# A Nanobody at the Surface of Glycine Cleavage System H Protein

The surface covered by this nanobody lay across helices, strands and loops of a bacterial glycine cleavage system H protein, and it mixed hydrophobic side chains with acidic ones. All structures and binding outcomes described here were computed, and none came from an assay.

Target: MPSPDDRRYLESHEWHKPEGDLITIGLSQFAVDELADVTYVEFTQAEGAIKAGESFGEIESVKATSDLYCGVDGTIVETNQQVIDNPALVNEDPFGSGWLIRVKPDAADAVEKLMAAEDYDKQAEG

Starting binder: QVQLVESGGGLVQVGGSLRLSCVVSGSVSSGTPIGWYRQAPGKRREMVADIGVLDRIKYAGSVKGRFTISRDNAKKTSYLQMNNVKPEDTGVYYCRLTTLFDYWGQGTQVTVSS

Here is the predicted structure of the unmutated complex.
Amino acid sequence: MPSPDDRRYLESHEWHKPEGDLITIGLSQFAVDELADVTYVEFTQAEGAIKAGESFGEIESVKATSDLYCGVDGTIVETNQQVIDNPALVNEDPFGSGWLIRVKPDAADAVEKLMAAEDYDKQAEG
Amino acid sequence: QVQLVESGGGLVQVGGSLRLSCVVSGSVSSGTPIGWYRQAPGKRREMVADIGVLDRIKYAGSVKGRFTISRDNAKKTSYLQMNNVKPEDTGVYYCRLTTLFDYWGQGTQVTVSS
């Protein structure tokens, strides 16, 4: 199943979708499948500066715990309270309602440096 | 399944150099964060160096300026160049691959002798 091509991807499996002047970030289907049932999501801050490559939170599942990484420099402006209240949403709709944070990027073209969906799918499969 | 195999450990004189290698096998992305940790007898395992997401490199203060981490993505291999080694560098060195799961190697012994 190809990953959506309307967004860009990190090697740690976070998708980054431009939506207006913000970038929405979540996890790919591959990451969700590897985690299995997500039980807990935590964000390190609700708002504030973040640098590319920095962790913005932590996700826990029945199988594992993993850090969540941001691929752009900017400012976190929103976290998804619904996934905190109901972590299973990450499993049910990872590309939609299971989004994690929204970032106001420092540079308008910040996501262009990240992997396109086709390249990400090849790399994620090995 | 993913496996990590360290090599290059051994006996090295104080002030000498040693290069450790970590070969990653299995289905894993070539850009996946990878790092080196060490454990001296009776001590907790500690980070030595890592290459994080988007190639952000970090070093422990105790090794900064002496050790260099690198990687060759084509060979799926990470290197730890240890220069000007000190007795406190003695320990078992482990590579770690951070993805959705933490993967660890079995370790390679480094012993610094005077």

Residues are numbered sequentially along each chain, without an antibody numbering scheme. Every mutation was made in the binder, and each design was compared with its parent, the best design up to that point.

## CDR3 and its surroundings

The first design carried Thr98Trp, at a CDR3 position with no steady target contact. With it applied, binding was predicted to strengthen. Trp98 formed a hydrogen bond to the target's Tyr69, probably because the indole could reach where threonine could not. This design became the parent.

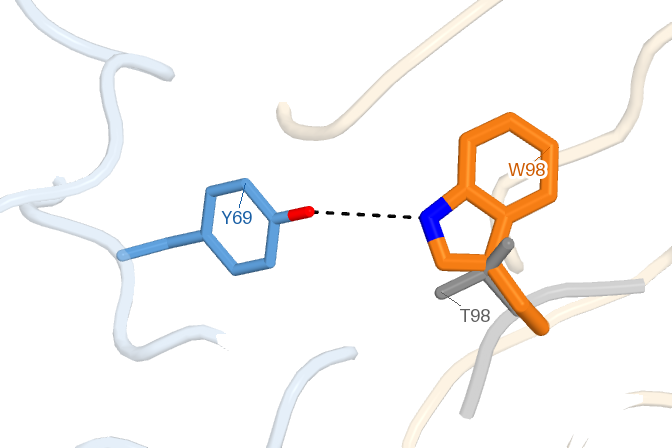
Thr98Trp near Tyr69, with the old side chain gray, the new one orange and target residues blue. Each close-up shows one of several predicted models, with close polar atoms joined by dashes; some don't hold up in repeat predictions, and the text doesn't count them.

Leu100Phe replaced a leucine that rested against the target's His13, Ala31 and Glu34. What it produced was weaker predicted binding, and the parent stayed. No reliable pose emerged, which suggested that a rigid ring suited this patch less well than a branched aliphatic chain.

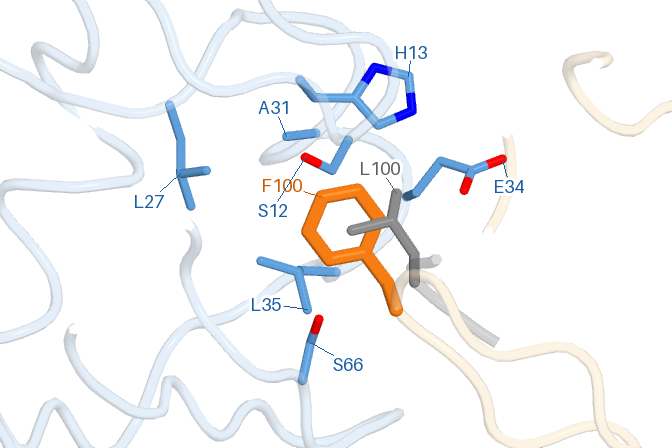
Leu100Phe among target residues including His13, Ala31, Glu34 and Leu35.

Thr99Ser altered a residue whose backbone was hydrogen-bonded to the target's Ser66. The predicted effect was that binding got neither stronger nor weaker, so threonine remained. Serine kept the bond, which did not involve the missing methyl group.

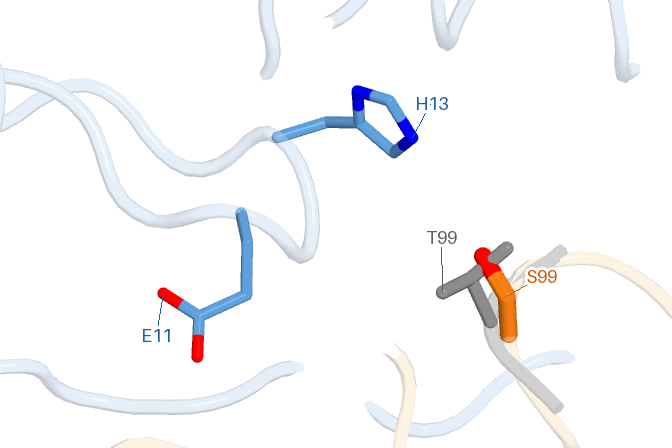
Thr99Ser beside the target's Glu11 and His13.

Leu100Ser returned to the leucine against the target's His13, Ala31 and Glu34. With serine there, binding was expected to weaken greatly, and the mutation was dropped. The binder had no dependable placement. Together with the phenylalanine result, this implied a need for both hydrophobic bulk and the right shape.

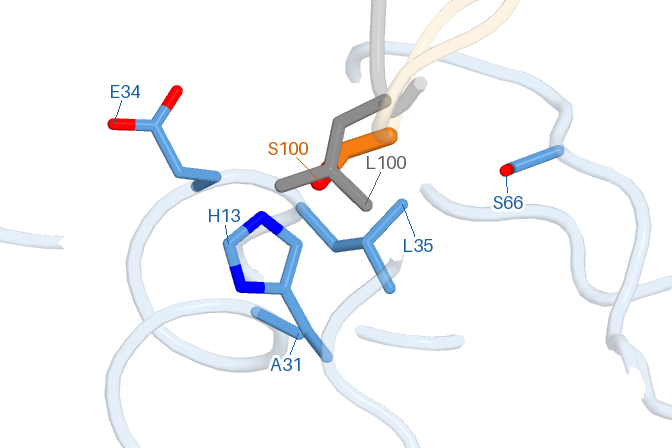
Leu100Ser with the target's His13, Ala31, Glu34, Leu35 and Ser66.

## CDR1, CDR2 and the surface around Glu11

Gly31His added a side chain in CDR1 where glycine only grazed the target's Glu11. It left predicted binding essentially unaltered and was not kept. His31 did lie against Glu11, but that added contact brought no evident benefit.

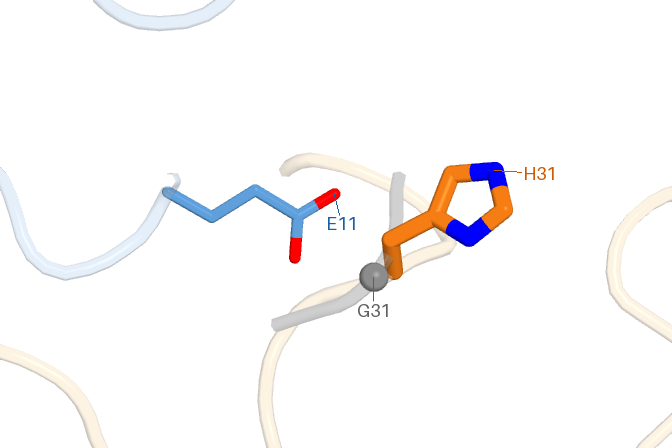
Gly31His next to the target's Glu11.

Gly31Asn changed the same glycine at the fringe of the target's Glu11. Its predicted effect was stronger binding, and this design became the parent. Asn31 settled against Glu11 much as histidine had, so the contacts did not explain the difference between them.

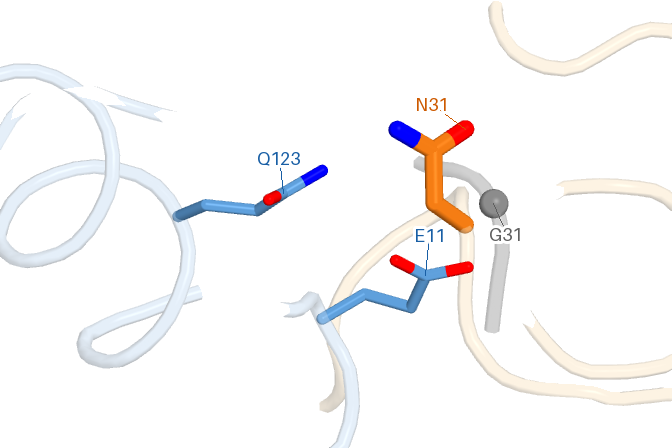
Gly31Asn with the target's Glu11 and Gln123.

Val53Asn changed a CDR2 valine nestled against the target's Leu10, Gly53 and Tyr69. When it was applied, modelled binding weakened sharply, and valine was retained. No credible pose was found. An amide in this largely nonpolar setting would probably have given up water without finding replacement hydrogen bonds.

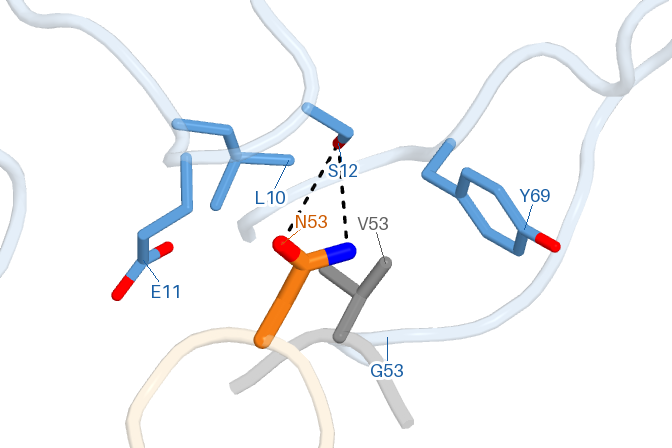
Val53Asn among target residues including Leu10, Gly53 and Tyr69.

Asn31Phe exchanged the asparagine lying against the target's Glu11 for an aromatic residue. It produced tighter predicted binding and was carried forward. Phe31 bonded to Glu11 through its backbone. The binder's Ser29 gained a hydrogen bond to the target's His13 and contact with Phe30, and it traded packing on Gln123 for a backbone bond. Meanwhile, the binder's Leu54 and Trp98 lost their bonds to Glu11 and Tyr69, respectively. The gain may therefore have come from a resettling of the loops more than from the ring itself.

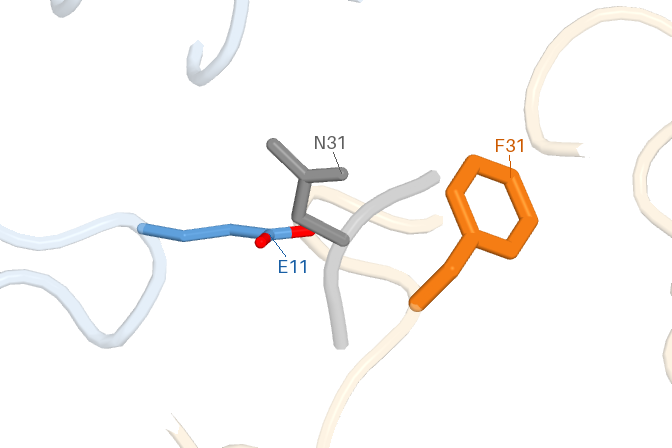
Asn31Phe beside the target's Glu11, with the old binder laid onto the new pose.

## Contacts across the binding loops

One design combined Val28Pro, Ser30Gly, Thr32Val and Phe101Met. In the parent, Val28 had no steady contact, Ser30 and Thr32 lay against the target's Glu11, and Phe101 covered Glu34, Lys63 and Ala64. The computed net effect was stronger binding, and all four were kept. Pro28 and Gly30 made no lasting contact, while Val32 and Met101 kept their predecessors' partners. The binder's Ser29 left the target's Phe30 and Gln123, now bonding to His13 through its backbone and also to Glu34. Proline and glycine may have reshaped CDR1, but no single mutation could be credited.

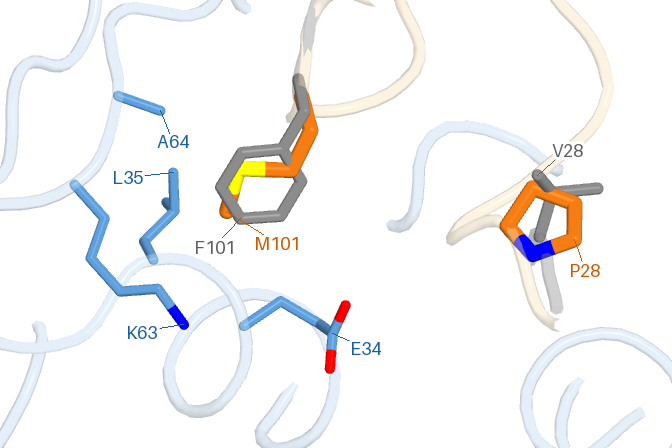
Phe101Met and Val28Pro, with the target's Glu34, Leu35, Lys63 and Ala64.

Arg56Glu reversed the charge of a CDR2 residue that hydrogen-bonded to the backbone of the target's Ala52 and leaned on Gly53. Binding was predicted to persist about unchanged, so arginine stayed. Glu56 merely brushed Gly53. Elsewhere, the binder's Val53 lost the target's Leu10, Val53 and Thr99 gained Ser12, and Met101 gained Leu35. Either the arginine's bond mattered little or these adjustments offset its loss.

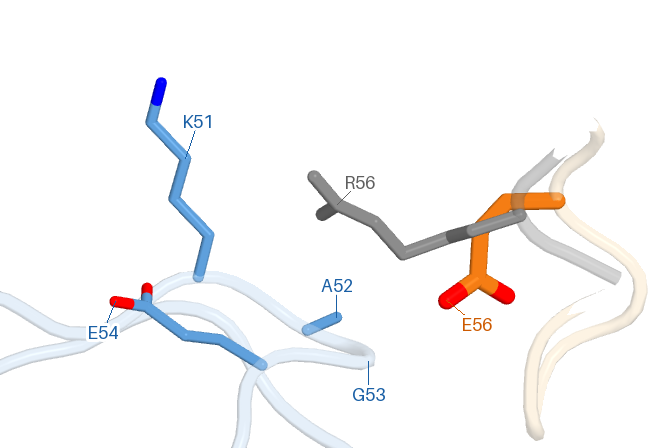
Arg56Glu beside the target's Lys51, Ala52, Gly53 and Glu54.

Another design joined Ser29Asn, Leu54Phe, Arg56Val and Met101Leu. Ser29 had bonded to the target's His13 and Glu34, and Leu54 had rested on Leu10, Ala52 and Gly71. Arg56 had held Ala52 and Gly53, and Met101 had covered Glu34, Lys63 and Ala64. The set produced far weaker predicted binding and was discarded. The pose shifted, with Asn29 keeping His13 but exchanging Glu34 for Phe30, and Phe54 additionally reaching Gly53 and Leu114. Val56 lost steady contact, and Leu101 only skimmed Glu34 and Ala64. Wider contact at one position apparently failed to offset losses elsewhere, though the cause was not isolated.

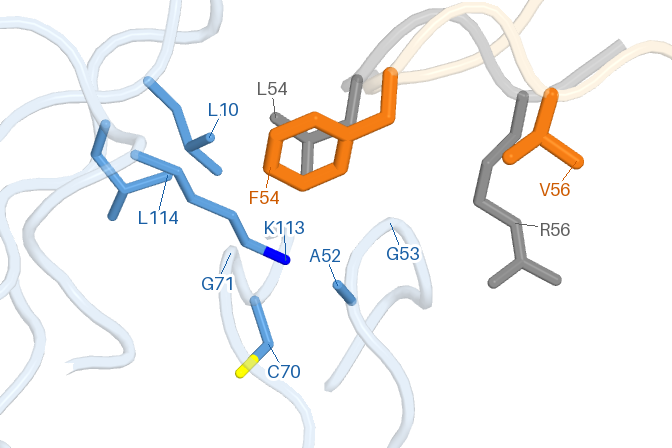
Leu54Phe and Arg56Val near target residues including Leu10, Ala52, Gly53, Gly71 and Leu114.

Leu54Ser shortened the side chain resting on the target's Leu10, Ala52 and Gly71. Its predicted effect was much weaker binding, and leucine remained. Ser54 hardly reached those residues or Gly53. The binder's Ser29 also lost its bond to the target's Glu34, and Leu100 lost Leu35, suggesting that hydrophobic packing in CDR2 steadied the wider interface.

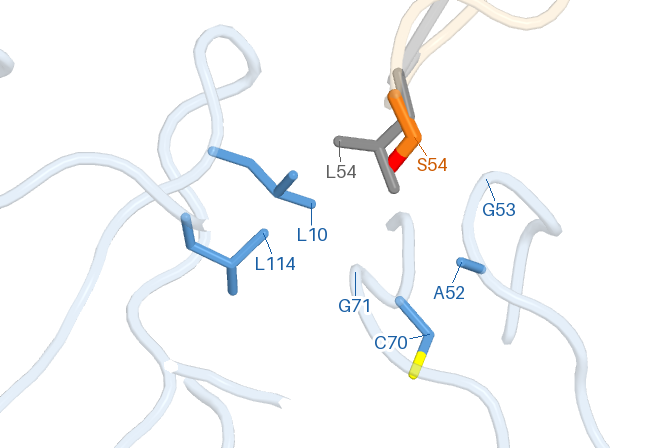
Leu54Ser with target residues including Leu10, Ala52, Gly53 and Gly71.

Val32Thr, Trp98Phe, Thr99Gly and Leu100Ala came together. Val32 had lain against the target's Glu11, and Leu100 against His13, Ala31, Glu34 and Leu35. Trp98 had only grazed Tyr69, as Thr99 had Glu11, Ser12 and His13. With all four applied, binding was expected to weaken severely, and the parent stood. No trustworthy pose remained. Truncating Leu100 was a plausible cause, given the serine result, but the other mutations may have contributed.

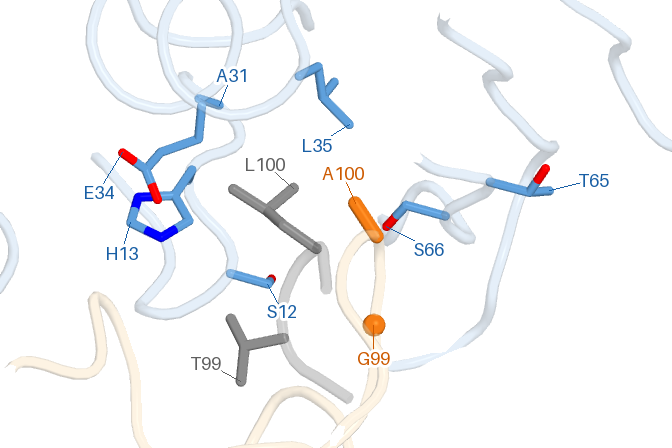
Leu100Ala and Thr99Gly near the target's Ser12, His13, Ala31, Glu34 and Leu35, with the variant laid onto the parent's pose.

## The valines of CDR1 and CDR2

Val32Gly removed the side chain that lay against the target's Glu11. It produced far weaker predicted binding and was not adopted. Gly32 scarcely met Glu11, and the lost packing, perhaps with a looser loop, offered a likely explanation.

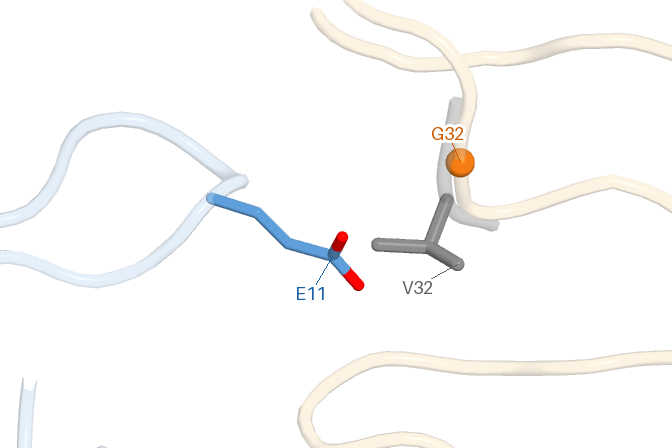
Val32Gly beside the target's Glu11.

Val32Phe enlarged the same residue next to the target's Glu11. The expected effect was that binding got much weaker, so valine stayed. Phe32 still lay against Glu11, and the contacts alone did not account for the drop. A compact, beta-branched side chain may have fitted best.

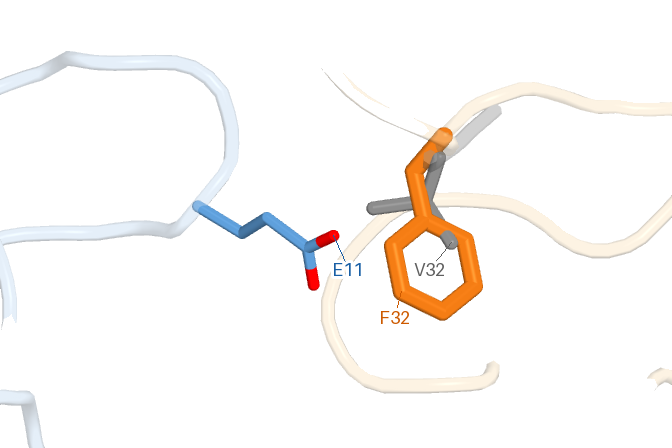
Val32Phe beside the target's Glu11.

Val53Tyr placed an aromatic ring where valine met the target's Leu10, Gly53 and Tyr69. With it applied, modelled binding weakened greatly, and the parent was retained. As with asparagine, no convincing pose emerged, suggesting a snug site that accepted a small hydrocarbon better than longer, more polar groups.

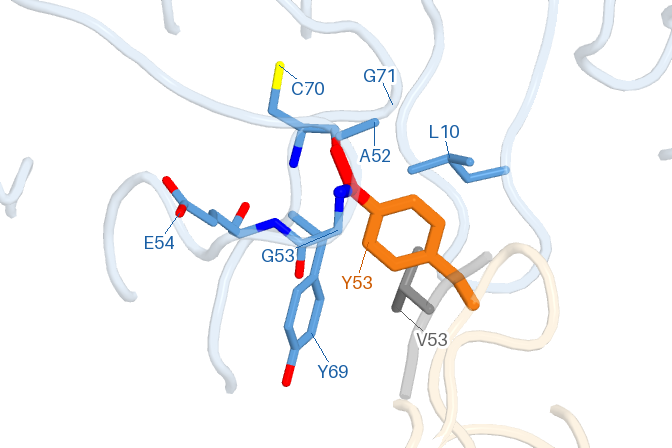
Val53Tyr among target residues including Leu10, Ala52, Gly53 and Tyr69.

## The assembled interface

The best design overall carried Val28Pro, Ser30Gly, Gly31Phe, Thr32Val, Thr98Trp and Phe101Met. It was predicted to bind far better than the starting nanobody, with a confidently modelled interface.

Final binder: QVQLVESGGGLVQVGGSLRLSCVVSGSPSGFVPIGWYRQAPGKRREMVADIGVLDRIKYAGSVKGRFTISRDNAKKTSYLQMNNVKPEDTGVYYCRLWTLMDYWGQGTQVTVSS

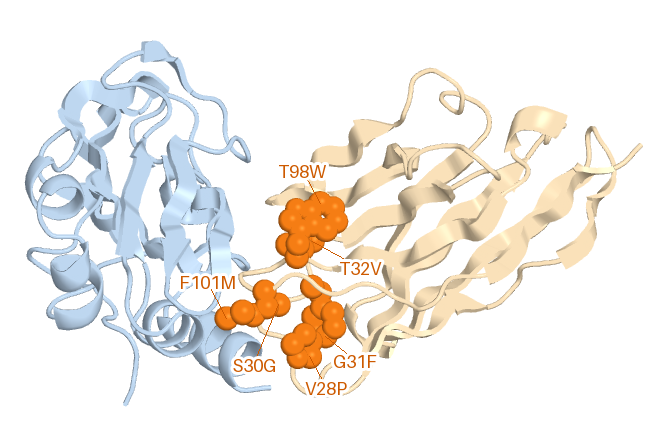
The whole final complex, with the target pale blue, the binder pale orange and side chains that differ from the start as orange spheres.

The predictions favored aliphatic side chains of closely matched size on two target patches. The binder's Val53 and Leu54 covered the area around the target's Leu10, Ala52, Gly53, Tyr69 and Gly71, with the binder's Pro33 also against Tyr69. Leu100 sat on the target's His13, Ala31, Glu34 and Leu35, while Met101 spanned Glu34, Lys63 and Ala64.

Between these patches, the target's Glu11 met the compact Val32 and formed a salt bridge with the binder's framework Arg71. The binder's Ser29 supplied hydrogen bonds to His13 and Glu34. Aromatic residues were favored at binder positions 31 and 98, although neither was a main contact in the final model, and positions 56 and 99 tolerated the single substitutions tried.

The predictions argued against polar or aromatic replacements at binder positions 53 and 100, a small polar residue at 54, and either glycine or a bulky ring at 32.